The binder covered a helical surface of a Spo0E family aspartyl-phosphate phosphatase from an Anaerolineae bacterium. Leucines and isoleucines lay exposed there among glutamines and charged side chains. The binder was an antibody Fv, with its heavy and light chains each numbered sequentially. Every structure and binding outcome here was computed, and nothing was measured.

Target: MSETQGTISLKIARLEQQLKILSLQKQLSNNYPDHQAQLISKELTAQLQLQQMIEFRDKVYAPVNRQ

Starting design: VH: QVQLVQSGAEVKKPGASVKVSCKASGYNLTDYIIHWVRQAPGQGLEWMGNIFPRLGSTNYAEKFKNRVTMTRDTSISTAYMELSRLRSDDTAVYYCARGRFPRALLYWGQGTLVTVSS VL: DIVMTQSPLSLPVTPGEPASISCRSSQNLLSSDGNTLFEWYLQKPGQSPQLLIYKVSNRASGVPDRFSGSGSGTDFTLKISRVEAEDVGVYYCFQYSFQPATFGQGTKVEIK

Structure prediction before any mutation:
């Protein structure tokens, strides 16, 4: 796949925006525990996806030790 | 290299609070979830919760949610776990750990012994 | 909360022989995104825990190939094909497919 640093940065920004929205939705769902559990699950998925994108960016575009 | 270095042992009385620190080096603290896990003497591992340092968002195990607060200070690359209203059965070693997807708890701190006694 | 139940809780072994530890979850660990985030940890005496197996069957870096993981759904197994003295300690299963994450009770492996 021909991904650029700009494309990766855009995907990271989109995931960050998604996480901000999920955090607000989670805060507003305290009285709806089944809905909050779904939001917690979505939040975890997005956090792990963001982590993967950051690792990909750092592997491809950064000279730092990635341990 | 990734390293998590925790604050030193604490002795507390029942009813007090403790705040354990976890200083991260070798990576950007904001990029990875930090988990807190404890282990009472002679007992198993117990997941307490986690924090995503970028946003400060947390998820806590039900057992602890009314007494635990997890925070971070990204300017000094440090995560914190504070447990309030301590009881003697909170005596444990407290660990911080960082994952690297798909691995949840890849890097572990050295542990912090918290002793709660009269 | 998802309960993780290990069996046996104590496992005396003779070096050179195989060992097997099972872990059963109270619900299916396949998440909606298709991941089964199930792991095995070893805590050797006096040490912090260390990751052995992630995503059911993948060995972490530096883990000898005598360790293998298998399973799906609610039933998972760690096998050690030929136990060595350095393998003593407490083994924990762990799930991270769902929040809150949960550990099993631990299985103490010791030389008999």
């Amino acid at each position: 796949m021909s991904e650029t640093q700009g494309t990766i940065s855009l995907k990271i920004a989109r995931l960050e925006q998604q996480l901000k929205i999920l955090s607000l939705q989670k805060q507003l769902s305290n009285n709806y525990p089944d809905h909050q559990a779904q939001l917690i699950s979505k939040e975890l998925t997005a956090q792990l996806q963001l982590q993967q994108m950051i690792e990909f960016r750092d592997k491809v575009y950064a000279p730092v030790n990635r341990q | 290299q990734v390293q998590l270095v925790q604050s030193g042992a604490e002795v507390k009385k029942p009813g007090a609070s403790v705040k354990v620190s976890c200083k991260a080096s070798g990576y950007n603290l904001t990029d990875y979830i930090i988990h807190w896990v404890r282990q009472a003497p002679g007992q198993g591992l117990e997941w307490m919760g986690n924090i995503f340092p970028r946003l400060g968002s947390t998820n806590y195990a039900e057992k602890f949610k009314n007494r635990v607060t997890m925070t971070r200070d990204t300017s000094i690359s440090t995560a914190y776990m504070e447990l309030s209203r301590l009881r003697s059965d909170d005596t444990a070693v407290y660990y911080c750990a960082r994952g690297r997807f798909p691995r949840a708890l890849l890097y572990w701190g050295q542990g912090t012994l918290v002793t709660v006694s009269s | 909360d998802i309960v993780m139940t290990q069996s046996p809780l104590s496992l005396p072994v003779t070096p050179g022989e195989p060992a097997s530890i099972s872990c059963r979850s109270s619900q299916n660990l396949l998440s909606s995104d298709g991941n089964t985030l199930f792991e095995w940890y070893l805590q050797k005496p006096g040490q912090s825990p260390q990751l052995l197996i992630y995503k059911v069957s993948n060995r972490a870096s530096g883990v000898p190939d005598r360790f293998s993981g298998s399973g799906s759904g609610t039933d998972f197994t760690l096998k050690i094909s030929r136990v060595e003295a350095e393998d003593v300690g407490v083994y924990y299963c762990f799930q991270y497919s769902f929040q809150p994450a949960t550990f099993g009770q631990g299985t103490k492996v010791e030389i008999k």

## Step 1: Heavy-chain 52 and 100

With heavy-chain Phe52→His in CDR-H2 and Arg100→Val in CDR-H3, predicted binding was far weaker than for the starting design. Phe52 had rested against target Leu19, Gln47 and Leu50, and Arg100 had formed a salt bridge with target Glu55. The variant could not be placed reliably on the target. A more polar ring and a lost positive charge were both plausible causes.

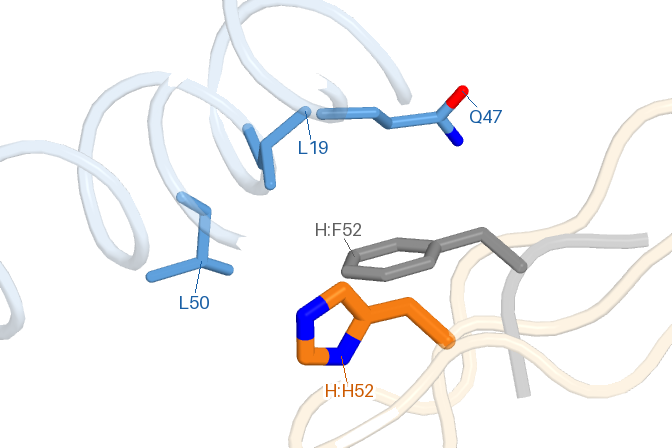
Heavy-chain Phe52→His, with the old side chain in gray, the new one in orange, and target Leu19, Gln47 and Leu50 in blue. Here and below, any dashes link polar atoms that lie close in one sampled model; the discussion ignores those that don't recur across predictions.

## Step 2: Heavy-chain 29 and light-chain 99

Heavy-chain Leu29→Phe in CDR-H1 and light-chain Gln99→Ile in CDR-L3 came out ahead in the prediction, and both entered the working design. Position 29 had no lasting contact with the target in either form. Position 99 lay against target Ile40 before and after, so a hydrocarbon side chain may have suited that nonpolar neighbor better than an amide. Neither substitution was tested alone.

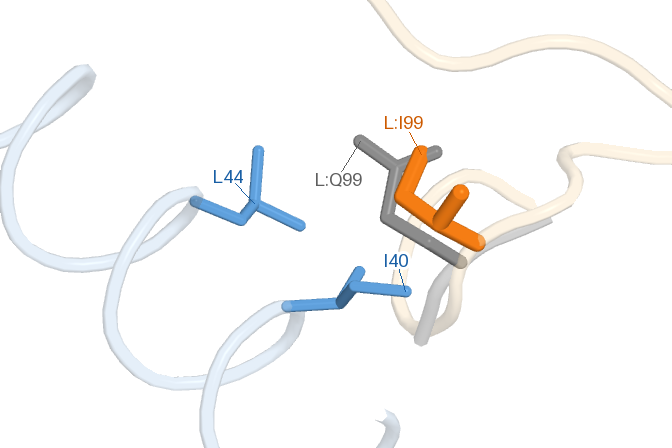
Light-chain Gln99→Ile beside target Ile40 and Leu44.

## Step 3: Heavy-chain 58 and light-chain 32

Pairing heavy-chain Thr58→Asp in CDR-H2 with light-chain Ser32→Ile in CDR-L1 made predicted binding weaker, and the pair was dropped. Position 58 kept its backbone hydrogen bond to target Lys26, and Ile32 packed against target Ser41, which the serine had only grazed. Elsewhere, heavy-chain Arg100 came near target Lys59. Repulsion between those positive charges may have contributed to the loss.

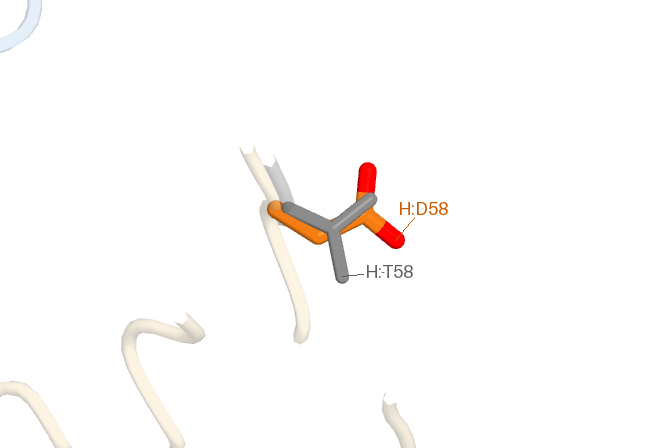
Heavy-chain Thr58→Asp, with no target residue close enough to be drawn.

## Step 4: Heavy-chain 28 and 59

Heavy-chain Asn28→Asp in CDR-H1 and Asn59→Gly in CDR-H2 fell far behind the working design in the prediction. Asn28 had made no regular contact, but Asn59 had hydrogen-bonded to target Lys26 and Glu43. The variant gave no dependable model of the complex. Removing an amide that could both accept and donate hydrogen bonds was the likelier cause, though the two changes were not separated.

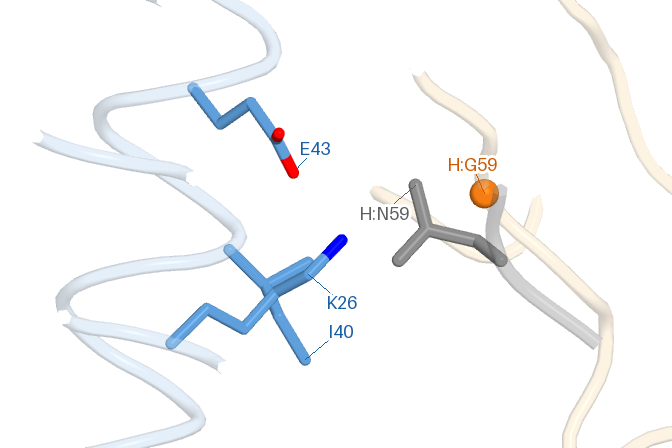
Heavy-chain Asn59→Gly near target Lys26, Ile40 and Glu43.

## Step 5: Heavy-chain 26

Predicted binding was about the same after heavy-chain Gly26→Gln in CDR-H1. The glycine had just brushed target Gln67, and the glutamine found no consistent partner. This position seemed too peripheral to matter much, and glycine stayed.

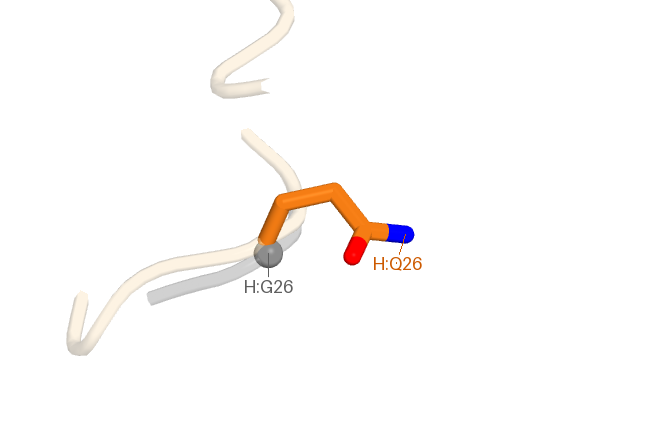
Heavy-chain Gly26→Gln, with no target residue within drawing range.

## Step 6: Heavy-chain 101

Heavy-chain Phe101→Leu in CDR-H3 gave stronger predicted binding and was carried forward. The phenylalanine had lain against target Leu48 and Gln52. Leucine met Leu44, Gln47 and Leu48 instead, and kept the backbone hydrogen bond to target Gln51. Heavy-chain Tyr32 stopped packing against target Glu55. A closer fit to the target's exposed leucines may have helped in this setting.

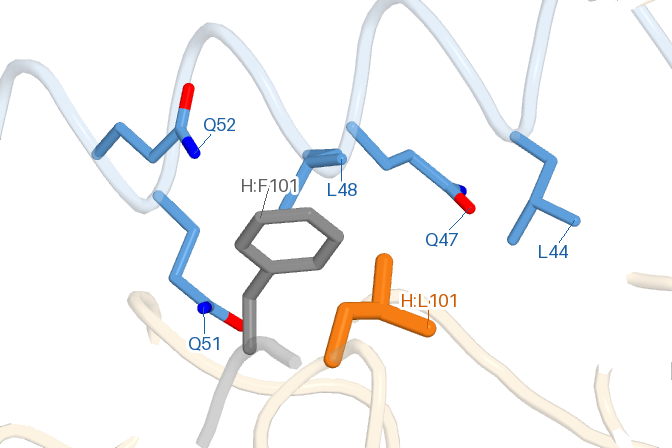
Heavy-chain Phe101→Leu among target Leu44, Gln47, Leu48, Gln51 and Gln52.

## Step 7: Heavy-chain 33 and light-chain 96

Together, heavy-chain Ile33→Leu in CDR-H1 and light-chain Tyr96→Trp in CDR-L3 came out ahead in the prediction and joined the working design. Ile33 had packed against target Gln47, whereas Leu33 only skimmed Leu44 and Gln47. Trp96 covered target Leu44, as the tyrosine had. Its broader ring may have buried that leucine better, but the gain could be assigned only to the pair.

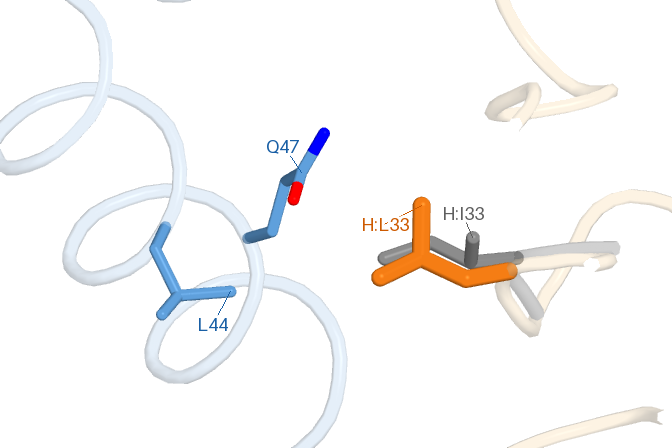
Heavy-chain Ile33→Leu next to target Leu44 and Gln47.

## Step 8: Light-chain 60

Light-chain Ala60→Phe in CDR-L2 weakened predicted binding and was not kept. Neither residue had a steady contact with the target. Heavy-chain Leu101 shifted from target Leu44 and Gln47 toward Gln51, and heavy-chain Arg100 packed against target Glu55. Any effect was presumably indirect, and these contacts did not clearly explain it.

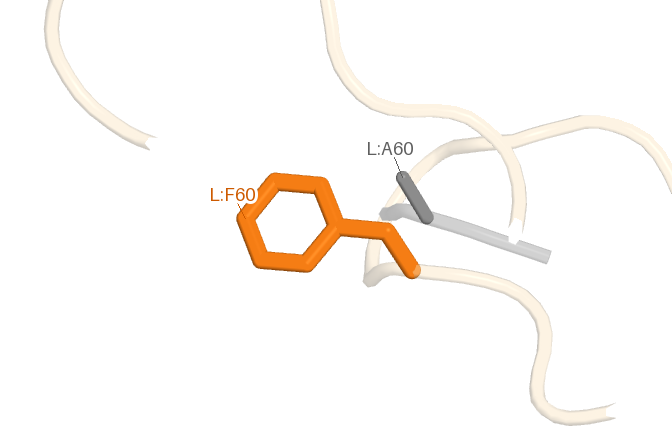
Light-chain Ala60→Phe, with no target residue near enough to appear.

## Step 9: Heavy-chain 33 and light-chain 33

Predicted binding was much weaker with heavy-chain Leu33→Gln in CDR-H1 and light-chain Asp33→Tyr in CDR-L1. The glutamine gained a hydrogen bond to target Gln47. The tyrosine leaned on target Thr45 but lost the hydrogen bond that aspartate had made to it. Either a polar group beside the target's leucines or a bulky ring at Thr45 might have been costly, and the new hydrogen bond did not rescue the pair.

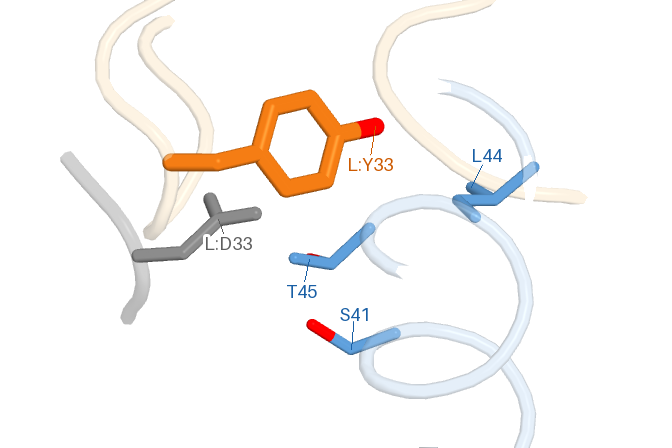
Light-chain Asp33→Tyr beside target Ser41, Leu44 and Thr45.

## Step 10: Heavy-chain 32

Heavy-chain Tyr32→Trp in CDR-H1 came out behind in the prediction, so tyrosine stayed. Both rings packed against target Gln51, but tryptophan, which has no hydroxyl, lost the hydrogen bond to target Glu55. Heavy-chain Leu101 also moved from target Leu44 and Gln47 to Gln51 and Gln52, giving up its backbone hydrogen bond. Light-chain Trp96 reached target Leu48, but that extra packing apparently did not offset the lost polar contacts.

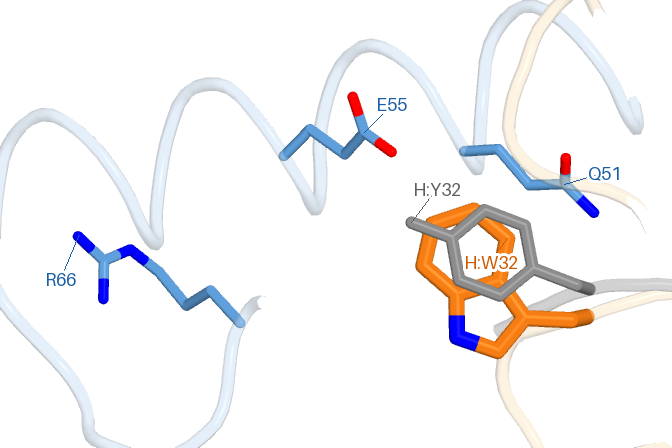
Heavy-chain Tyr32→Trp near target Gln51, Glu55 and Arg66.

## Step 11: Light-chain 33

Light-chain Asp33→Asn in CDR-L1 left predicted binding essentially unchanged, and aspartate remained. Asparagine preserved the hydrogen bond to target Thr45 and added one to Ser41. A small hydrogen-bonding side chain therefore seemed sufficient here, with or without a charge.

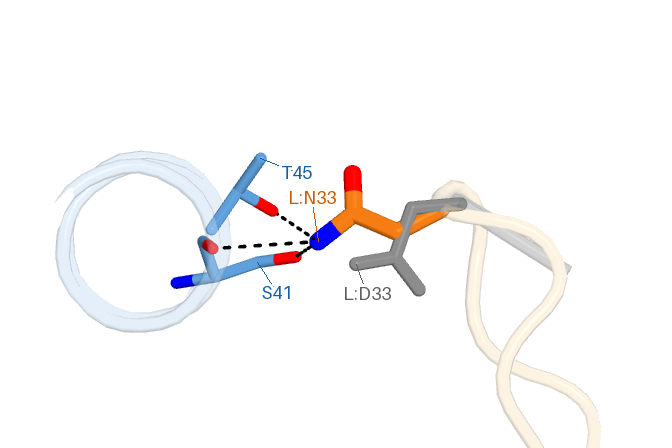
Light-chain Asp33→Asn facing target Ser41 and Thr45.

## Step 12: Heavy-chain 101

Heavy-chain Leu101→Tyr in CDR-H3 came out level with the working design in the prediction, and leucine was retained. Tyrosine left target Leu44 and Gln47 and lay against Leu48 and Gln52, much as the original phenylalanine had, keeping the backbone hydrogen bond to Gln51. Heavy-chain Tyr32 and Arg100 gained packing against target Glu55, and light-chain Trp96 against Leu48, which may have compensated. The result argued against a simple preference for smaller side chains here.

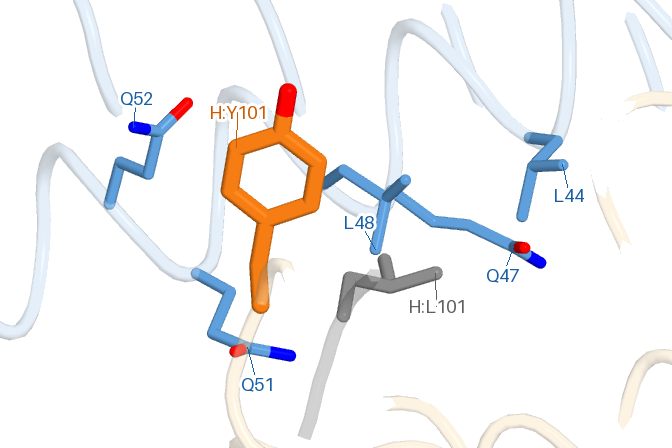
Heavy-chain Leu101→Tyr among target Leu44, Gln47, Leu48, Gln51 and Gln52.

## Step 13: Heavy-chain 52 and 55

Heavy-chain Phe52→Ser and Leu55→Ala, both in CDR-H2, put the variant far behind in the prediction. Phe52 had covered target Leu19 and Leu50, while Leu55 had lain against Leu19 and Lys20. With both shortened, no trustworthy binding arrangement emerged. The loop had probably lost the nonpolar bulk needed to cover this patch.

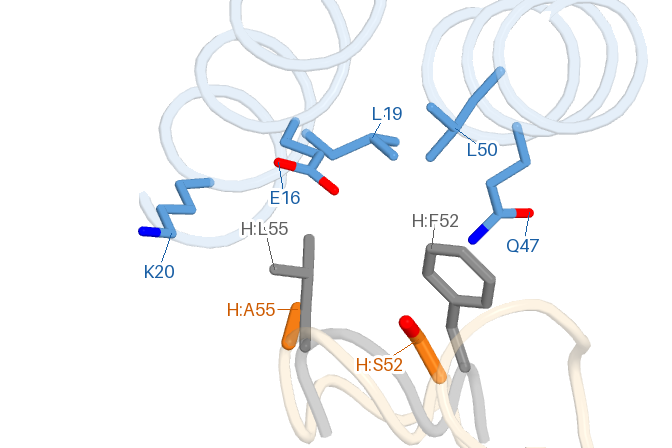
Heavy-chain Phe52→Ser and Leu55→Ala opposite target Glu16, Leu19, Lys20, Gln47 and Leu50.

## Step 14: Heavy-chain 102

Predicted binding grew stronger with heavy-chain Pro102→Ala in CDR-H3, which became part of the working design. Neither residue held a contact with the target, but the neighbors moved. Heavy-chain Arg100 packed against target Glu55, and Leu101 traded target Leu44, Gln47 and Leu48 for Gln51 and Gln52. Removing proline's backbone constraint may have let the loop settle better. A similar shift had accompanied weaker predicted binding in step 8, so these contacts alone did not explain the gain.

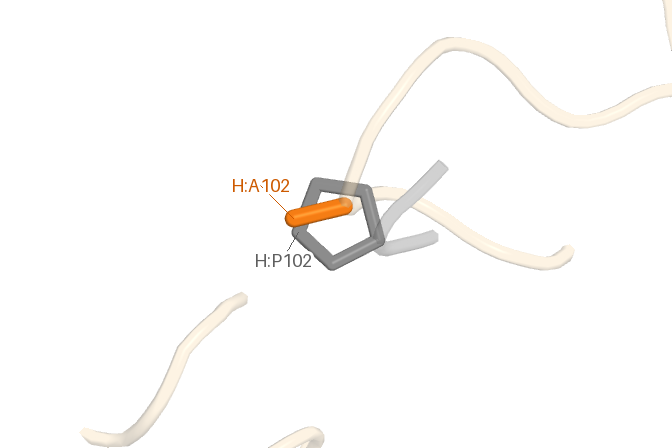
Heavy-chain Pro102→Ala, with no target residue close enough to be shown.

## Step 15: Heavy-chain 33 and 101

The combination of heavy-chain Leu33→Phe in CDR-H1 and Leu101→Phe in CDR-H3 made predicted binding far weaker. Position 33 packed against target Gln47 both before and after. Phe101 reached target Leu48, and its backbone hydrogen bond switched from Gln51 to Glu55. Heavy-chain Tyr32 lost its hydrogen bond to Glu55, while heavy-chain Asp31 gained a backbone hydrogen bond to Gln51 and light-chain Leu37 met Leu48. A ring at 101 had been tolerated earlier, so crowding from Phe33, or from the two rings together, was a possible cause.

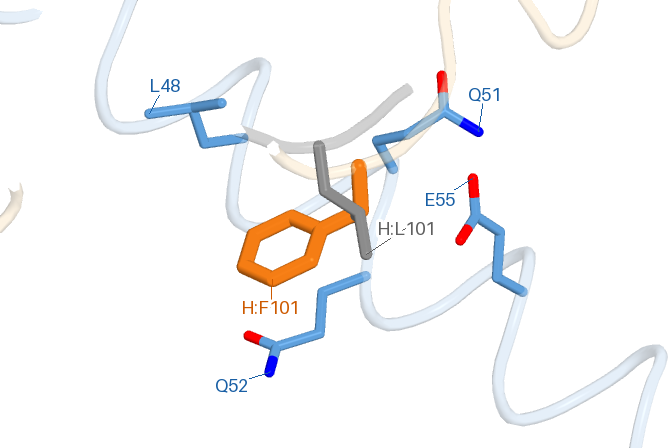
Heavy-chain Leu101→Phe beside target Leu48, Gln51, Gln52 and Glu55.

## Step 16: Light-chain 32 and 33

Light-chain Ser32→Pro and Asp33→Asn in CDR-L1 made little difference to predicted binding, and neither was adopted. Proline grazed target Ser41 just as serine had. Asparagine kept both the packing and the hydrogen bond at target Thr45, again appearing interchangeable with aspartate.

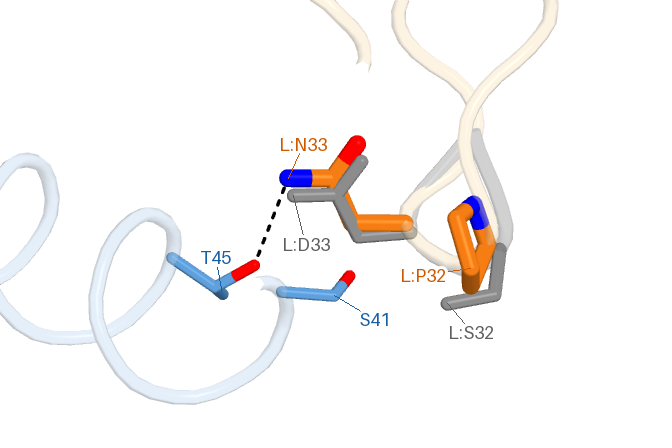
Light-chain Ser32→Pro and Asp33→Asn next to target Ser41 and Thr45.

## Step 17: Heavy-chain 59

With heavy-chain Asn59→Arg in CDR-H2, the design came out behind in the prediction. Asparagine had hydrogen-bonded to both target Lys26 and Glu43. Arginine packed against Glu43 and formed a salt bridge with it, but brought a positive charge close to Lys26. A neutral amide probably suited these oppositely charged neighbors better, and it stayed.

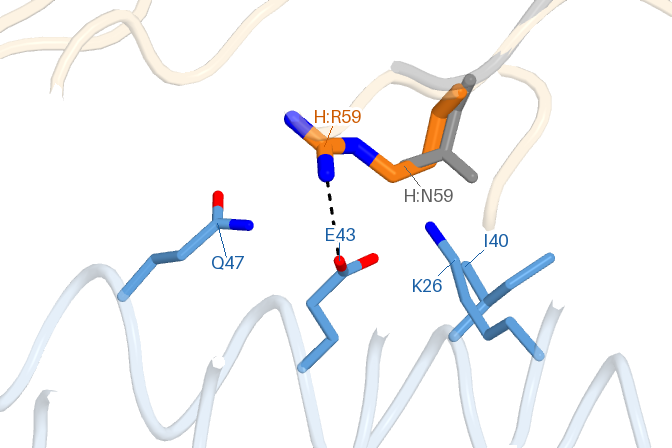
Heavy-chain Asn59→Arg near target Lys26, Ile40, Glu43 and Gln47.

## The final design

The best design was the one reached in step 14. It carried heavy-chain Leu29→Phe, Ile33→Leu, Phe101→Leu and Pro102→Ala, with light-chain Tyr96→Trp and Gln99→Ile. Its predicted binding was far stronger than that of the starting design, and its interface was modelled with confidence.

Final design: VH: QVQLVQSGAEVKKPGASVKVSCKASGYNFTDYLIHWVRQAPGQGLEWMGNIFPRLGSTNYAEKFKNRVTMTRDTSISTAYMELSRLRSDDTAVYYCARGRLARALLYWGQGTLVTVSS VL: DIVMTQSPLSLPVTPGEPASISCRSSQNLLSSDGNTLFEWYLQKPGQSPQLLIYKVSNRASGVPDRFSGSGSGTDFTLKISRVEAEDVGVYYCFQWSFIPATFGQGTKVEIK

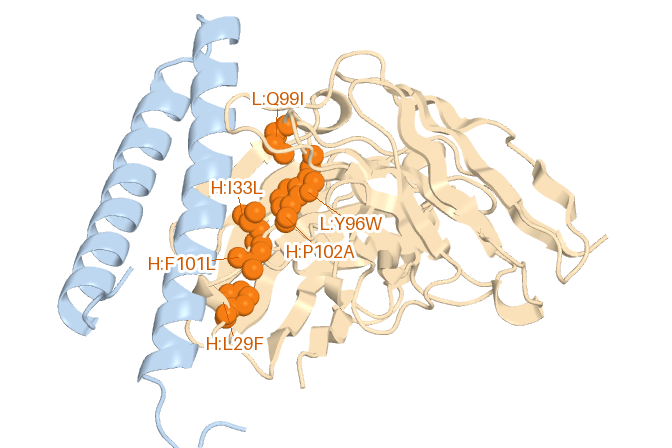
The whole final complex, with the target in pale blue, the binder in pale orange, and the side chains that differ from the start as orange spheres.

## What this target wanted from a binder

The predictions favored nonpolar cover for the target's exposed leucines and isoleucines. Heavy-chain Phe52 and Leu55 covered the patch around target Leu19 and Leu50, light-chain Trp96 covered Leu44 and Leu48, and light-chain Ile99 met Ile40. Heavy-chain 33 did best with an aliphatic side chain against target Gln47. All of these positions were changed only in pairs, so their individual shares remained uncertain. In CDR-H3, leucine or tyrosine served at 101, and alanine was preferred to proline at 102.

Around that packing, the predictions favored well-matched polar groups: heavy-chain Tyr32 for its hydrogen bond to target Glu55, heavy-chain Asn59 between Lys26 and Glu43, and aspartate or asparagine at light-chain 33 for Thr45. Heavy-chain Arg54 and Arg100 formed salt bridges with target Glu16 and Glu55, although neither was tested alone.

The changes to avoid, as far as the predictions showed, were stripping nonpolar bulk from CDR-H2, giving up established hydrogen bonds for larger side chains, placing a positive charge beside target Lys26, and putting phenylalanine at heavy-chain 33 and 101 together. Positions away from the target also needed care, since light-chain 60 and heavy-chain 102 both altered predicted binding without a steady contact of their own.